Mutations in a minibinder directed at a DjlA domain protein

A lone tryptophan, set in a helix near both hydrophobic and charged side chains, marked the binding site on the target, a co-chaperone DjlA N-terminal domain-containing protein from unclassified Elusimicrobiota. All structures and outcomes described here were computed from predicted models of the interface, and none was measured.

Target sequence: MEEKHIETPADAVMAVAVLAVQSDGQIQEAELDRLAALANINPLFEAVADKRAYVQGIVALVGGQPPETVLSKAYRMLPSHLRESAYAWAAELVETDDKVTDAERAFMEKLRRALDISEPFKKQVSSMMAILKRR

Starting binder sequence: SEAEELVDEMEELLERMAEEVVEAKRSGKKERKRLVKKFKKAQKAFKEREAEIAKIIDEASEETRKRVRSLSVMSEVLSNYMNRRILPRDDSQ

Backbone model:
């Protein structure tokens, strides 16, 4: 089996999503289901036939590399608007009804720096997530 | 300007979408379905403005171009939130 690489912007966005879900630990079935659901509803993944198999492939790809290498590849692969999209999706994935963990918070700051996300955009995302949690 | 008017409309639609998501979270099944329909209508209107501004975006200021990108990404986040957090509650029994 050929080694899979991050080859498309979709691959990069999903790889970032996988890292976000992993920030608390290893991915289990529930996390795979959420990532597959993301692939089912986001138009970026429209061409992917088997969303669950696709996600599992990206999980394997991410698990075979240091997170910093994955993020560096994502930065080079993604134009700025898709870097912002990947950041916003990651923020939504780490947000729960419970508080965000220290590990998730650290990951989000690492992600912001790695994808060159501006402070104003970070603040917009944070404000939206806060609104969605409170009401 | 025309670009600024479109961006202002996009921002207004985004706020409406956010309000509809928040209301849908705390609503019963019947009212939630109504709010999801309103959300989708606002989302369609947002995408129409997005397409319209794309025709003139090269002539807009860098500030305006950054506003458009930010609003577009926030629209994606709200759509994901609706699809992941709200719609499964209605579709799963």
């Amino acid at each position: 089996m050929e080694e899979k690489h991050i080859e498309t912007p979709a691959d990069a966005v999903m790889a970032v999503a996988v890292l976000a879900v992993q920030s608390d630990g290893q991915i289990q079935e529930a996390e795979l289901d959420r990532l597959a659901a993301l692939a089912n509803i986001n138009p970026l993944f429209e061409a992917v036939a088997d969303k669950r198999a696709y996600v599992q492939g990206i999980v394997a790809l991410v698990g075979g590399q240091p997170p910093e290498t994955v993020l560096s590849k994502a930065y080079r692969m993604l134009p700025s608007h898709l870097r912002e999209s990947a950041y916003a999706w990651a923020a939504e994935l780490v947000e729960t009804d419970d508080k965000v963990t220290d590990a998730e918070r650290a990951f989000m700051e690492k992600l912001r720096r790695a994808l060159d996300i501006s402070e104003p955009f970070k603040k917009q995302v944070s404000s939206m997530m806060a609104i969605l949690k409170r009401r | 300007s025309e670009a600024e008017e479109l961006v202002d409309e996009m921002e207004e639609l985004l706020e409406r979408m956010a309000e509809e998501v928040v209301e849908a979270k705390r609503s019963g099944k019947k009212e939630r379905k109504r709010l999801v329909k309103k959300f989708k209508k606002a989302q369609k209107a947002f995408k129409e403005r997005e397409a319209e501004i794309a025709k003139i975006i090269d002539e807009a200021s860098e500030e305006t171009r950054k506003r458009v990108r930010s609003l577009s990404v926030m629209s994606e986040v709200l759509s994901n939130y609706m699809n992941r957090r709200i719609l499964p509650r209605d579709d799963s029994q």

The 93-residue binder initially laid its third helix across the target's Trp89, Glu92, Phe121 and Met128, while its first helix met the target's Ile131 and Leu132. Each step mutated the best binder so far, called the template, and was compared with it.

Step 1, N80Y/Y81H, came out ahead in the prediction. In the third helix, binder Asn80 had touched target Trp89 and hydrogen-bonded to Glu92. Tyrosine reached further, contacting the target's Ala37, Leu38 and Ile41 as well and hydrogen-bonding to its Arg34 backbone. Binder His81 kept the old tyrosine's contacts with target Glu92 and Leu132 and added a hydrogen bond to Glu92. Either change could have helped, and both entered the template.

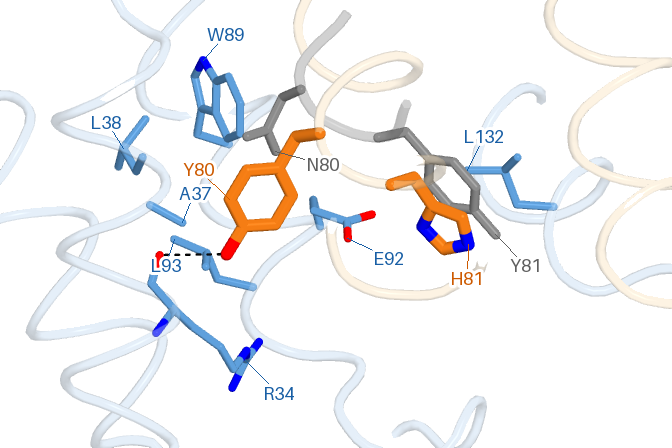
N80Y/Y81H near target Arg34, Trp89, Glu92 and Leu132, with old side chains in gray, new ones in orange and target residues in blue. The close-ups each come from a single predicted structure, whose polar contacts are dashed; a bond that most other predictions lack is treated as absent in the text.

In step 2, R26M/L78F, predicted binding was weaker. Binder Met26, in the first helix, still touched target Arg135 but lacked the arginine's hydrogen bond to its backbone. Binder Phe78 met the same target residues as leucine, Met128 and Leu132, while binder Lys25 and Ser70 lost their hydrogen bonds. The bulkier ring may have shifted the helices, although the mutations were not separated. Neither was kept.

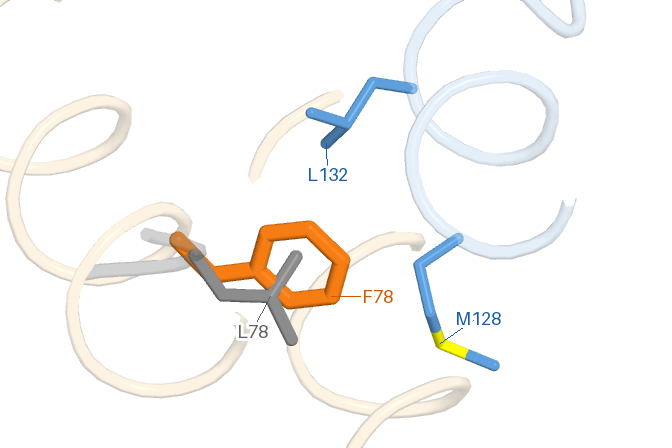
L78F beside target Met128 and Leu132.

Step 3, K66F, was expected to help. Binder Lys66, in the third helix, had made no lasting contact, whereas phenylalanine lay against target Pro120, Phe121 and Gln124. Proline and aromatic rings are good partners for a flat hydrophobic side chain, which probably explained the gain. Binder Arg69 also formed a salt bridge with target Glu84. Phe66 joined the template.

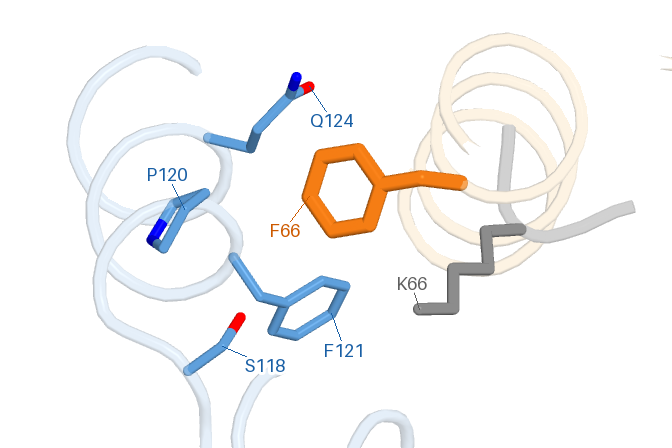
K66F beside target Pro120, Phe121 and Gln124.

With K25I/R84N, step 4 fell far behind in the prediction. No reliable binding arrangement emerged, so the new contacts could not be read. Binder Lys25 had hydrogen-bonded to the backbone of target Leu132, which an isoleucine side chain cannot do, while binder Arg84 had only grazed target Arg34. The lost bond was a plausible but unproven cause, and the pair was discarded.

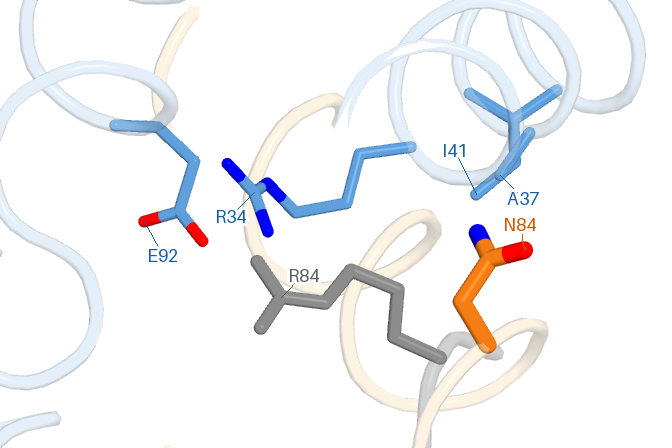
R84N with target Arg34, Ala37, Ile41 and Glu92.

Step 5, V73I/H81Y, gave weaker predicted binding. Binder Ile73 added target Glu84 to valine's contacts with Ser85 and Phe121. Restoring tyrosine at binder position 81 exchanged the hydrogen bond to target Glu92 for one to the Leu132 backbone. This step alone could not show which mutation was responsible, and the template stood.

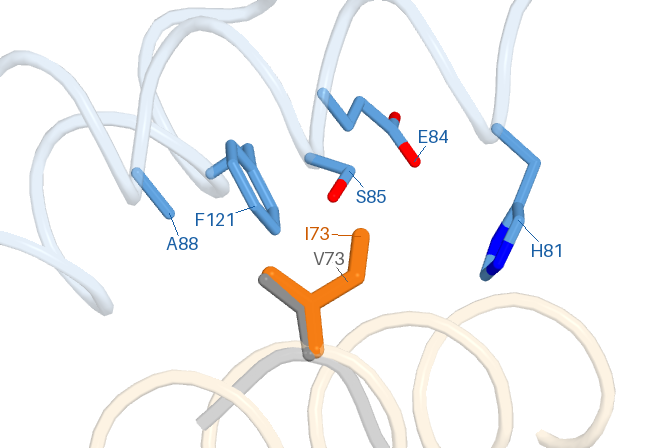
V73I among target Glu84, Ser85 and Phe121.

Step 6, F66Y/Y80F, was expected to hurt. Binder Tyr66 hydrogen-bonded to the backbone of target Phe121 but gave up phenylalanine's close fit against Pro120, Phe121 and Gln124. Binder Phe80 kept its hydrophobic neighbors and reached target Leu93, but without a hydroxyl it lost the bond to the Arg34 backbone. Either loss could have mattered, and neither mutation was retained.

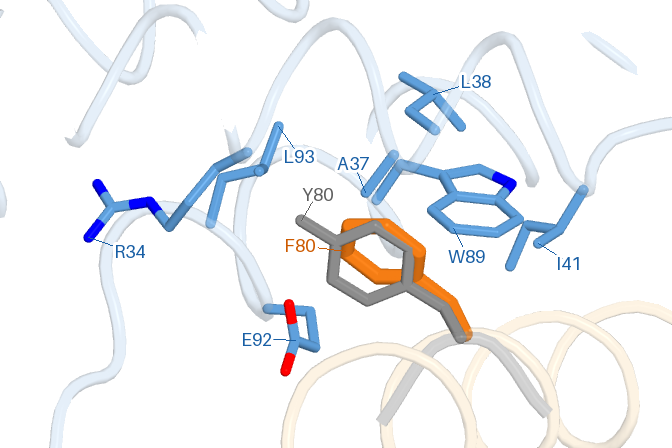
Y80F with target Arg34, Leu38, Trp89 and Leu93.

R85Y, in step 7, left predicted binding about the same. Binder Arg85, in the third helix, had no persistent partner in this model, and tyrosine only brushed target Arg34 and Glu92. The ring apparently found little surface to cover, and arginine stayed.

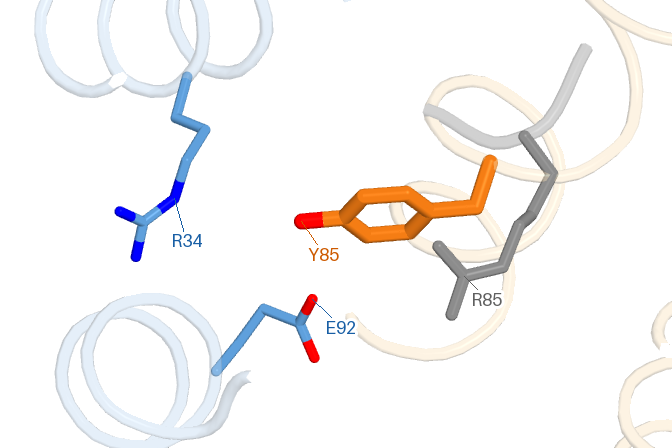
R85Y near target Arg34 and Glu92.

In step 8, F66W came out far behind in the prediction. The binder's tryptophan still met target Pro120 and Phe121 but no longer Gln124, and binder Met74 lost contact with Phe121. The larger indole may have fitted poorly enough to disturb the helix, although these modest contact changes did not fully explain so large a drop. Phe66 remained.

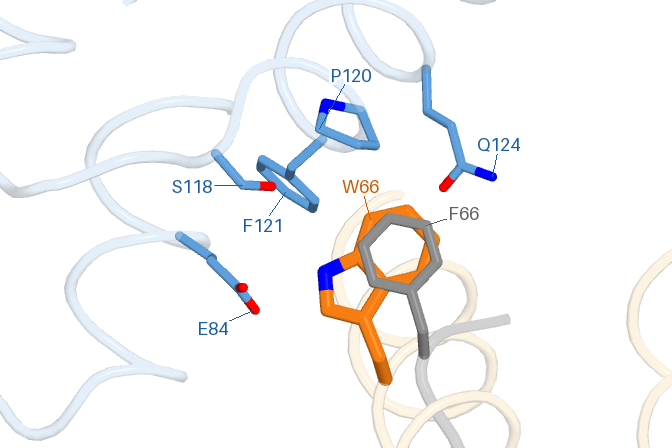
F66W beside target Pro120, Phe121 and Gln124.

Step 9 introduced V73I alone, and predicted binding was stronger. As before, the binder's isoleucine touched target Glu84 in addition to Ser85 and Phe121, its extra carbon presumably filling space that valine left open. Ile73 was adopted. Because step 5 had used the same template, this result pointed to H81Y as the liability in that pair.

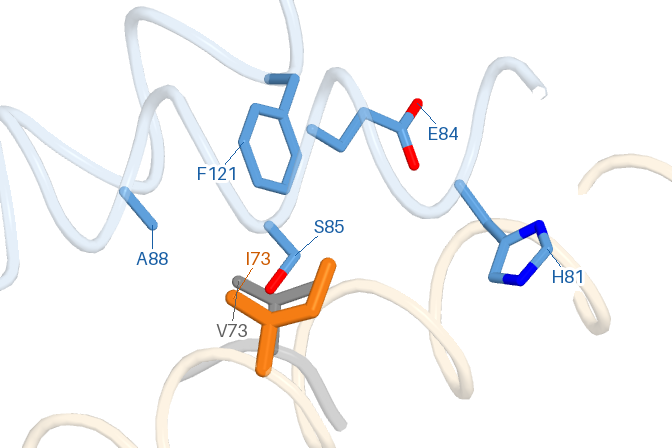
V73I with target Glu84, Ser85, Ala88 and Phe121.

H81L, in step 10, was expected to hurt greatly. The binder's leucine still lay against target Glu92 and Leu132 but could not hydrogen-bond to the glutamate, and binder Val77 lost contact with target Ala88. Both leucine and tyrosine thus lacked histidine's bond to Glu92, suggesting that this carboxylate needed a well-placed polar partner. His81 was kept.

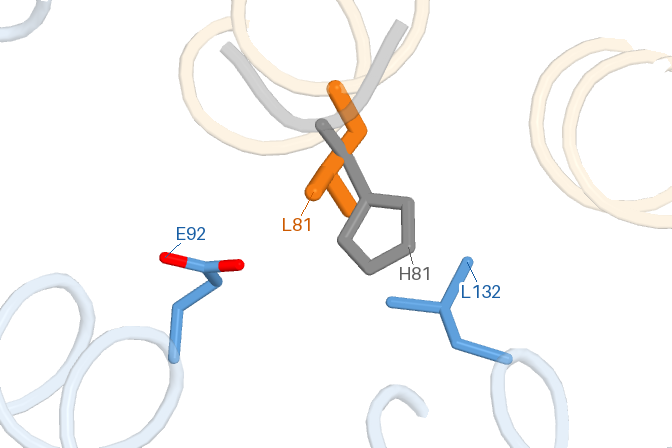
H81L between target Glu92 and Leu132.

Step 11, R84K/R85L, came out behind in the prediction. Binder Lys84 gained a salt bridge to target Glu92 but lost arginine's contacts with Arg34 and Ala37. In the current template, binder Arg85 formed salt bridges with target Glu92 and Asp97 and a hydrogen bond to the Glu95 backbone, whereas leucine found no regular partner. The cost could not be assigned to either mutation, and both arginines stayed.

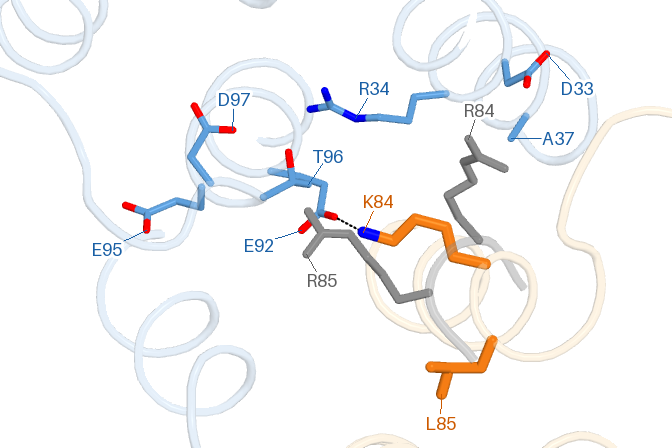
R84K/R85L near target Arg34, Ala37, Glu92, Glu95 and Asp97.

Predicted binding strengthened in step 12, with A18L. Binder Ala18, in the first helix, had scarcely reached target Met128 and Ile131. Leucine settled against Ile131 and Leu132, probably covering hydrophobic surface that a methyl group was too short to bury. Binder Lys25 also gained a hydrogen bond to the backbone of target Arg134. Leu18 was carried forward.

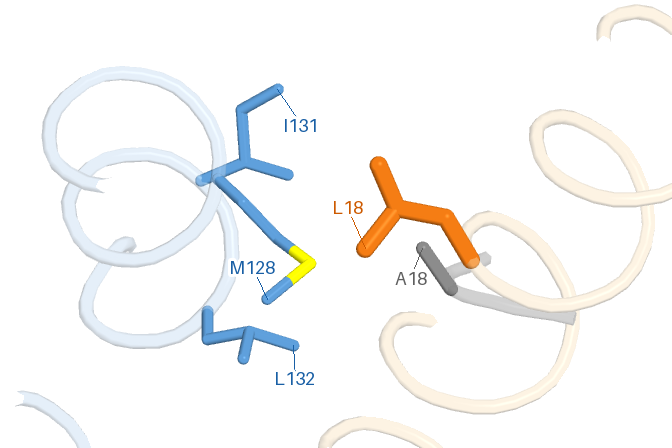
A18L beside target Met128, Ile131 and Leu132.

Step 13, V21W, made predicted binding much weaker. Like the valine it replaced in the binder's first helix, tryptophan touched only target Leu132. Meanwhile binder Leu18 and Leu78 lost their contacts with that residue, and binder Val77 lost target Ala88. The indole seemed to crowd out its neighbors, so Val21 was retained.

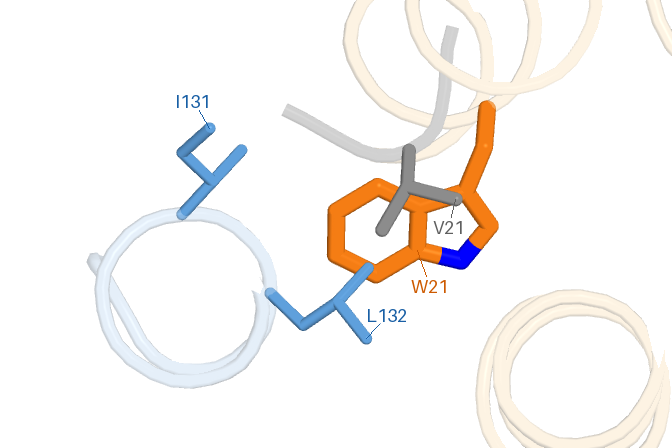
V21W beside target Ile131 and Leu132.

Step 14 repeated R85Y on the newer template and came out about level in the prediction. Here binder Arg85 had a salt bridge to target Glu92 and a hydrogen bond to the Glu95 backbone, while tyrosine made only glancing contact with those residues and Arg34. Arginine's interactions therefore appeared to contribute little overall, perhaps because they were exposed to solvent. The template was unchanged.

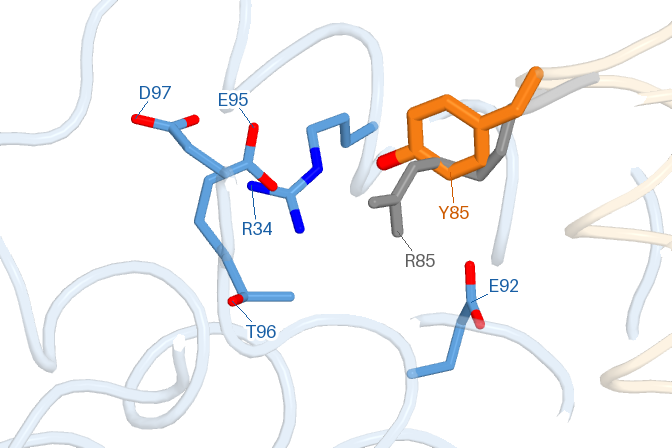
R85Y near target Arg34, Glu92 and Glu95.

In step 15, M74L/E76M was expected to help. Binder Met74 had touched target Gln124 and Met128, and leucine contacted Val125 and Met128, a more hydrophobic pairing. Binder Glu76 had only skimmed target Ile41, Asn42 and Trp89, whereas methionine rested against Asn42, Pro43 and Trp89. An uncharged chain plausibly suited those rings better than a carboxylate. The credit could not be divided, and both third-helix mutations entered the template.

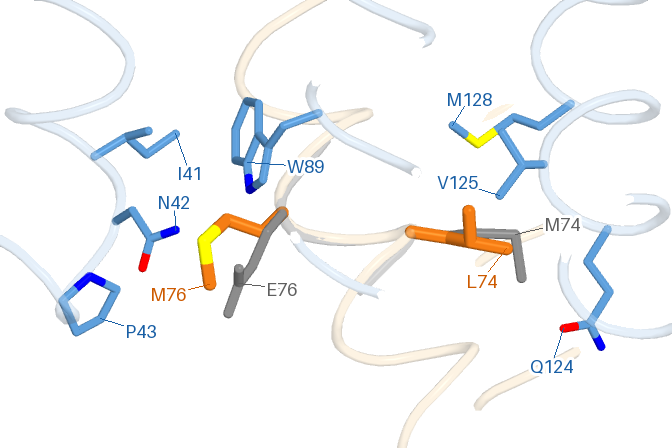
M74L/E76M with target Asn42, Pro43, Trp89, Val125 and Met128.

M76L/R85H, in step 16, made no clear difference to predicted binding. Binder Leu76 kept target Asn42 and Trp89 and traded Pro43 for Ile41. Binder His85 replaced the salt bridge to target Glu92 with a hydrogen bond. Both substitutions seemed to preserve the local chemistry, although opposing effects could have cancelled. Neither was adopted.

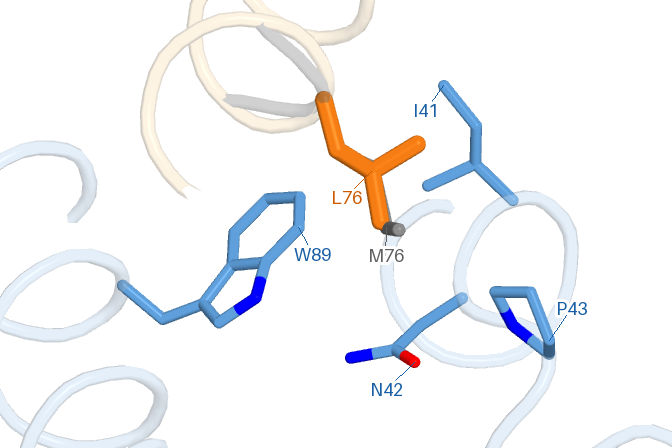
M76L beside target Ile41, Asn42, Pro43 and Trp89.

Step 17, L74V, came out behind in the prediction. The binder's valine kept target Met128 but touched Gln124 in place of Val125. Its shorter chain probably could not reach as far into the hydrophobic surface, and its beta branching is less favorable in a helix. Leu74 stayed.

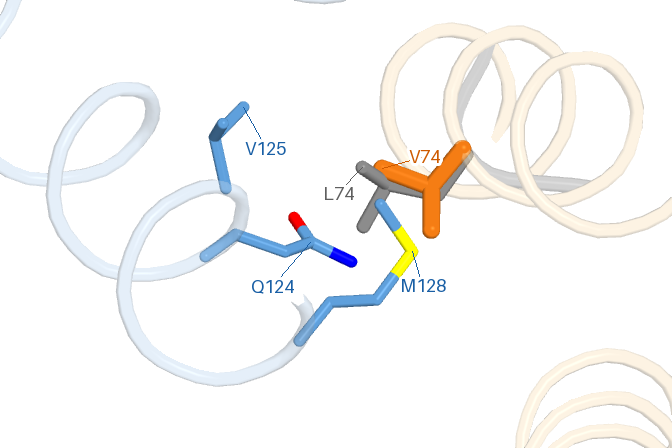
L74V with target Gln124, Val125 and Met128.

Y80H, in step 18, was expected to hurt severely. The binder's histidine contacted target Ala37 and Trp89 and hydrogen-bonded to Glu92, but lost Leu38, Ile41 and the bond to the Arg34 backbone. Binder Arg84 also came close to the like-charged target Arg34. As with the original asparagine, a smaller polar side chain appeared unable to span this pocket. Tyr80 was retained.

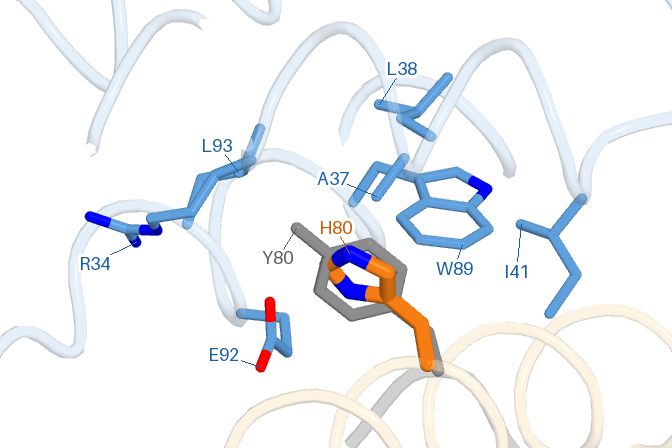
Y80H with target Arg34, Ala37, Leu38, Ile41, Trp89 and Glu92.

In step 19, S70F left predicted binding far weaker. Binder Ser70 had sat against target Phe121 and hydrogen-bonded to Gln124. Phenylalanine touched both but lost the bond, and binder Phe66 and Leu74 lost target Pro120 and Val125, respectively. The ring may have wedged the third helix away from the target, and serine was kept.

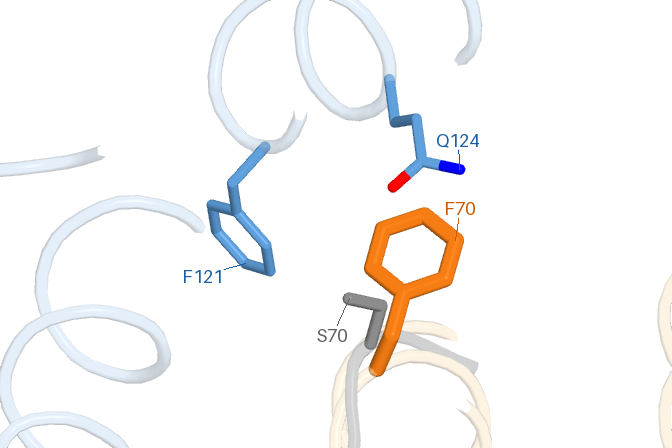
S70F beside target Phe121 and Gln124.

The best design overall was the template from step 15, carrying A18L/K66F/V73I/M74L/E76M/N80Y/Y81H. It came out far ahead of the starting binder in the prediction, and its interface was modelled with confidence.

Final binder sequence: SEAEELVDEMEELLERMLEEVVEAKRSGKKERKRLVKKFKKAQKAFKEREAEIAKIIDEASEETRFRVRSLSILSMVLSYHMNRRILPRDDSQ

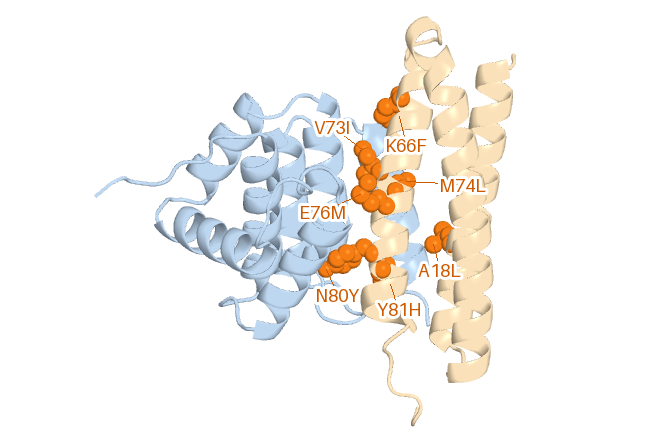
The final complex, with the target in pale blue, the binder in pale orange and side chains that differ from the start as orange spheres.

The predictions favored a third helix anchored around target Trp89 and Glu92. Binder position 80 was best served by tyrosine, which spanned the target's hydrophobic pocket and bonded to its Arg34 backbone, and position 81 by histidine, which bonded to target Glu92. Around these, the models preferred closely fitted hydrophobic residues on the binder: Phe66 against target Pro120 and Phe121, Ile73 against Phe121, Leu74 against Val125 and Met128, and Leu18 against Ile131 and Leu132. Methionine or leucine appeared suitable at binder position 76, beside target Trp89. Binder Val77 and Leu78 completed this surface, and Lys25 bonded to the target backbone, though their individual contributions were not isolated. Binder position 85 tolerated tyrosine and offered little gain.

The predictions argued against large rings at binder positions 21 and 70, where valine and a small hydrogen-bonding serine fitted, and against tryptophan at 66. They also disfavored shortening the side chains at 74 or 80, or removing the hydrogen bond between binder position 81 and target Glu92.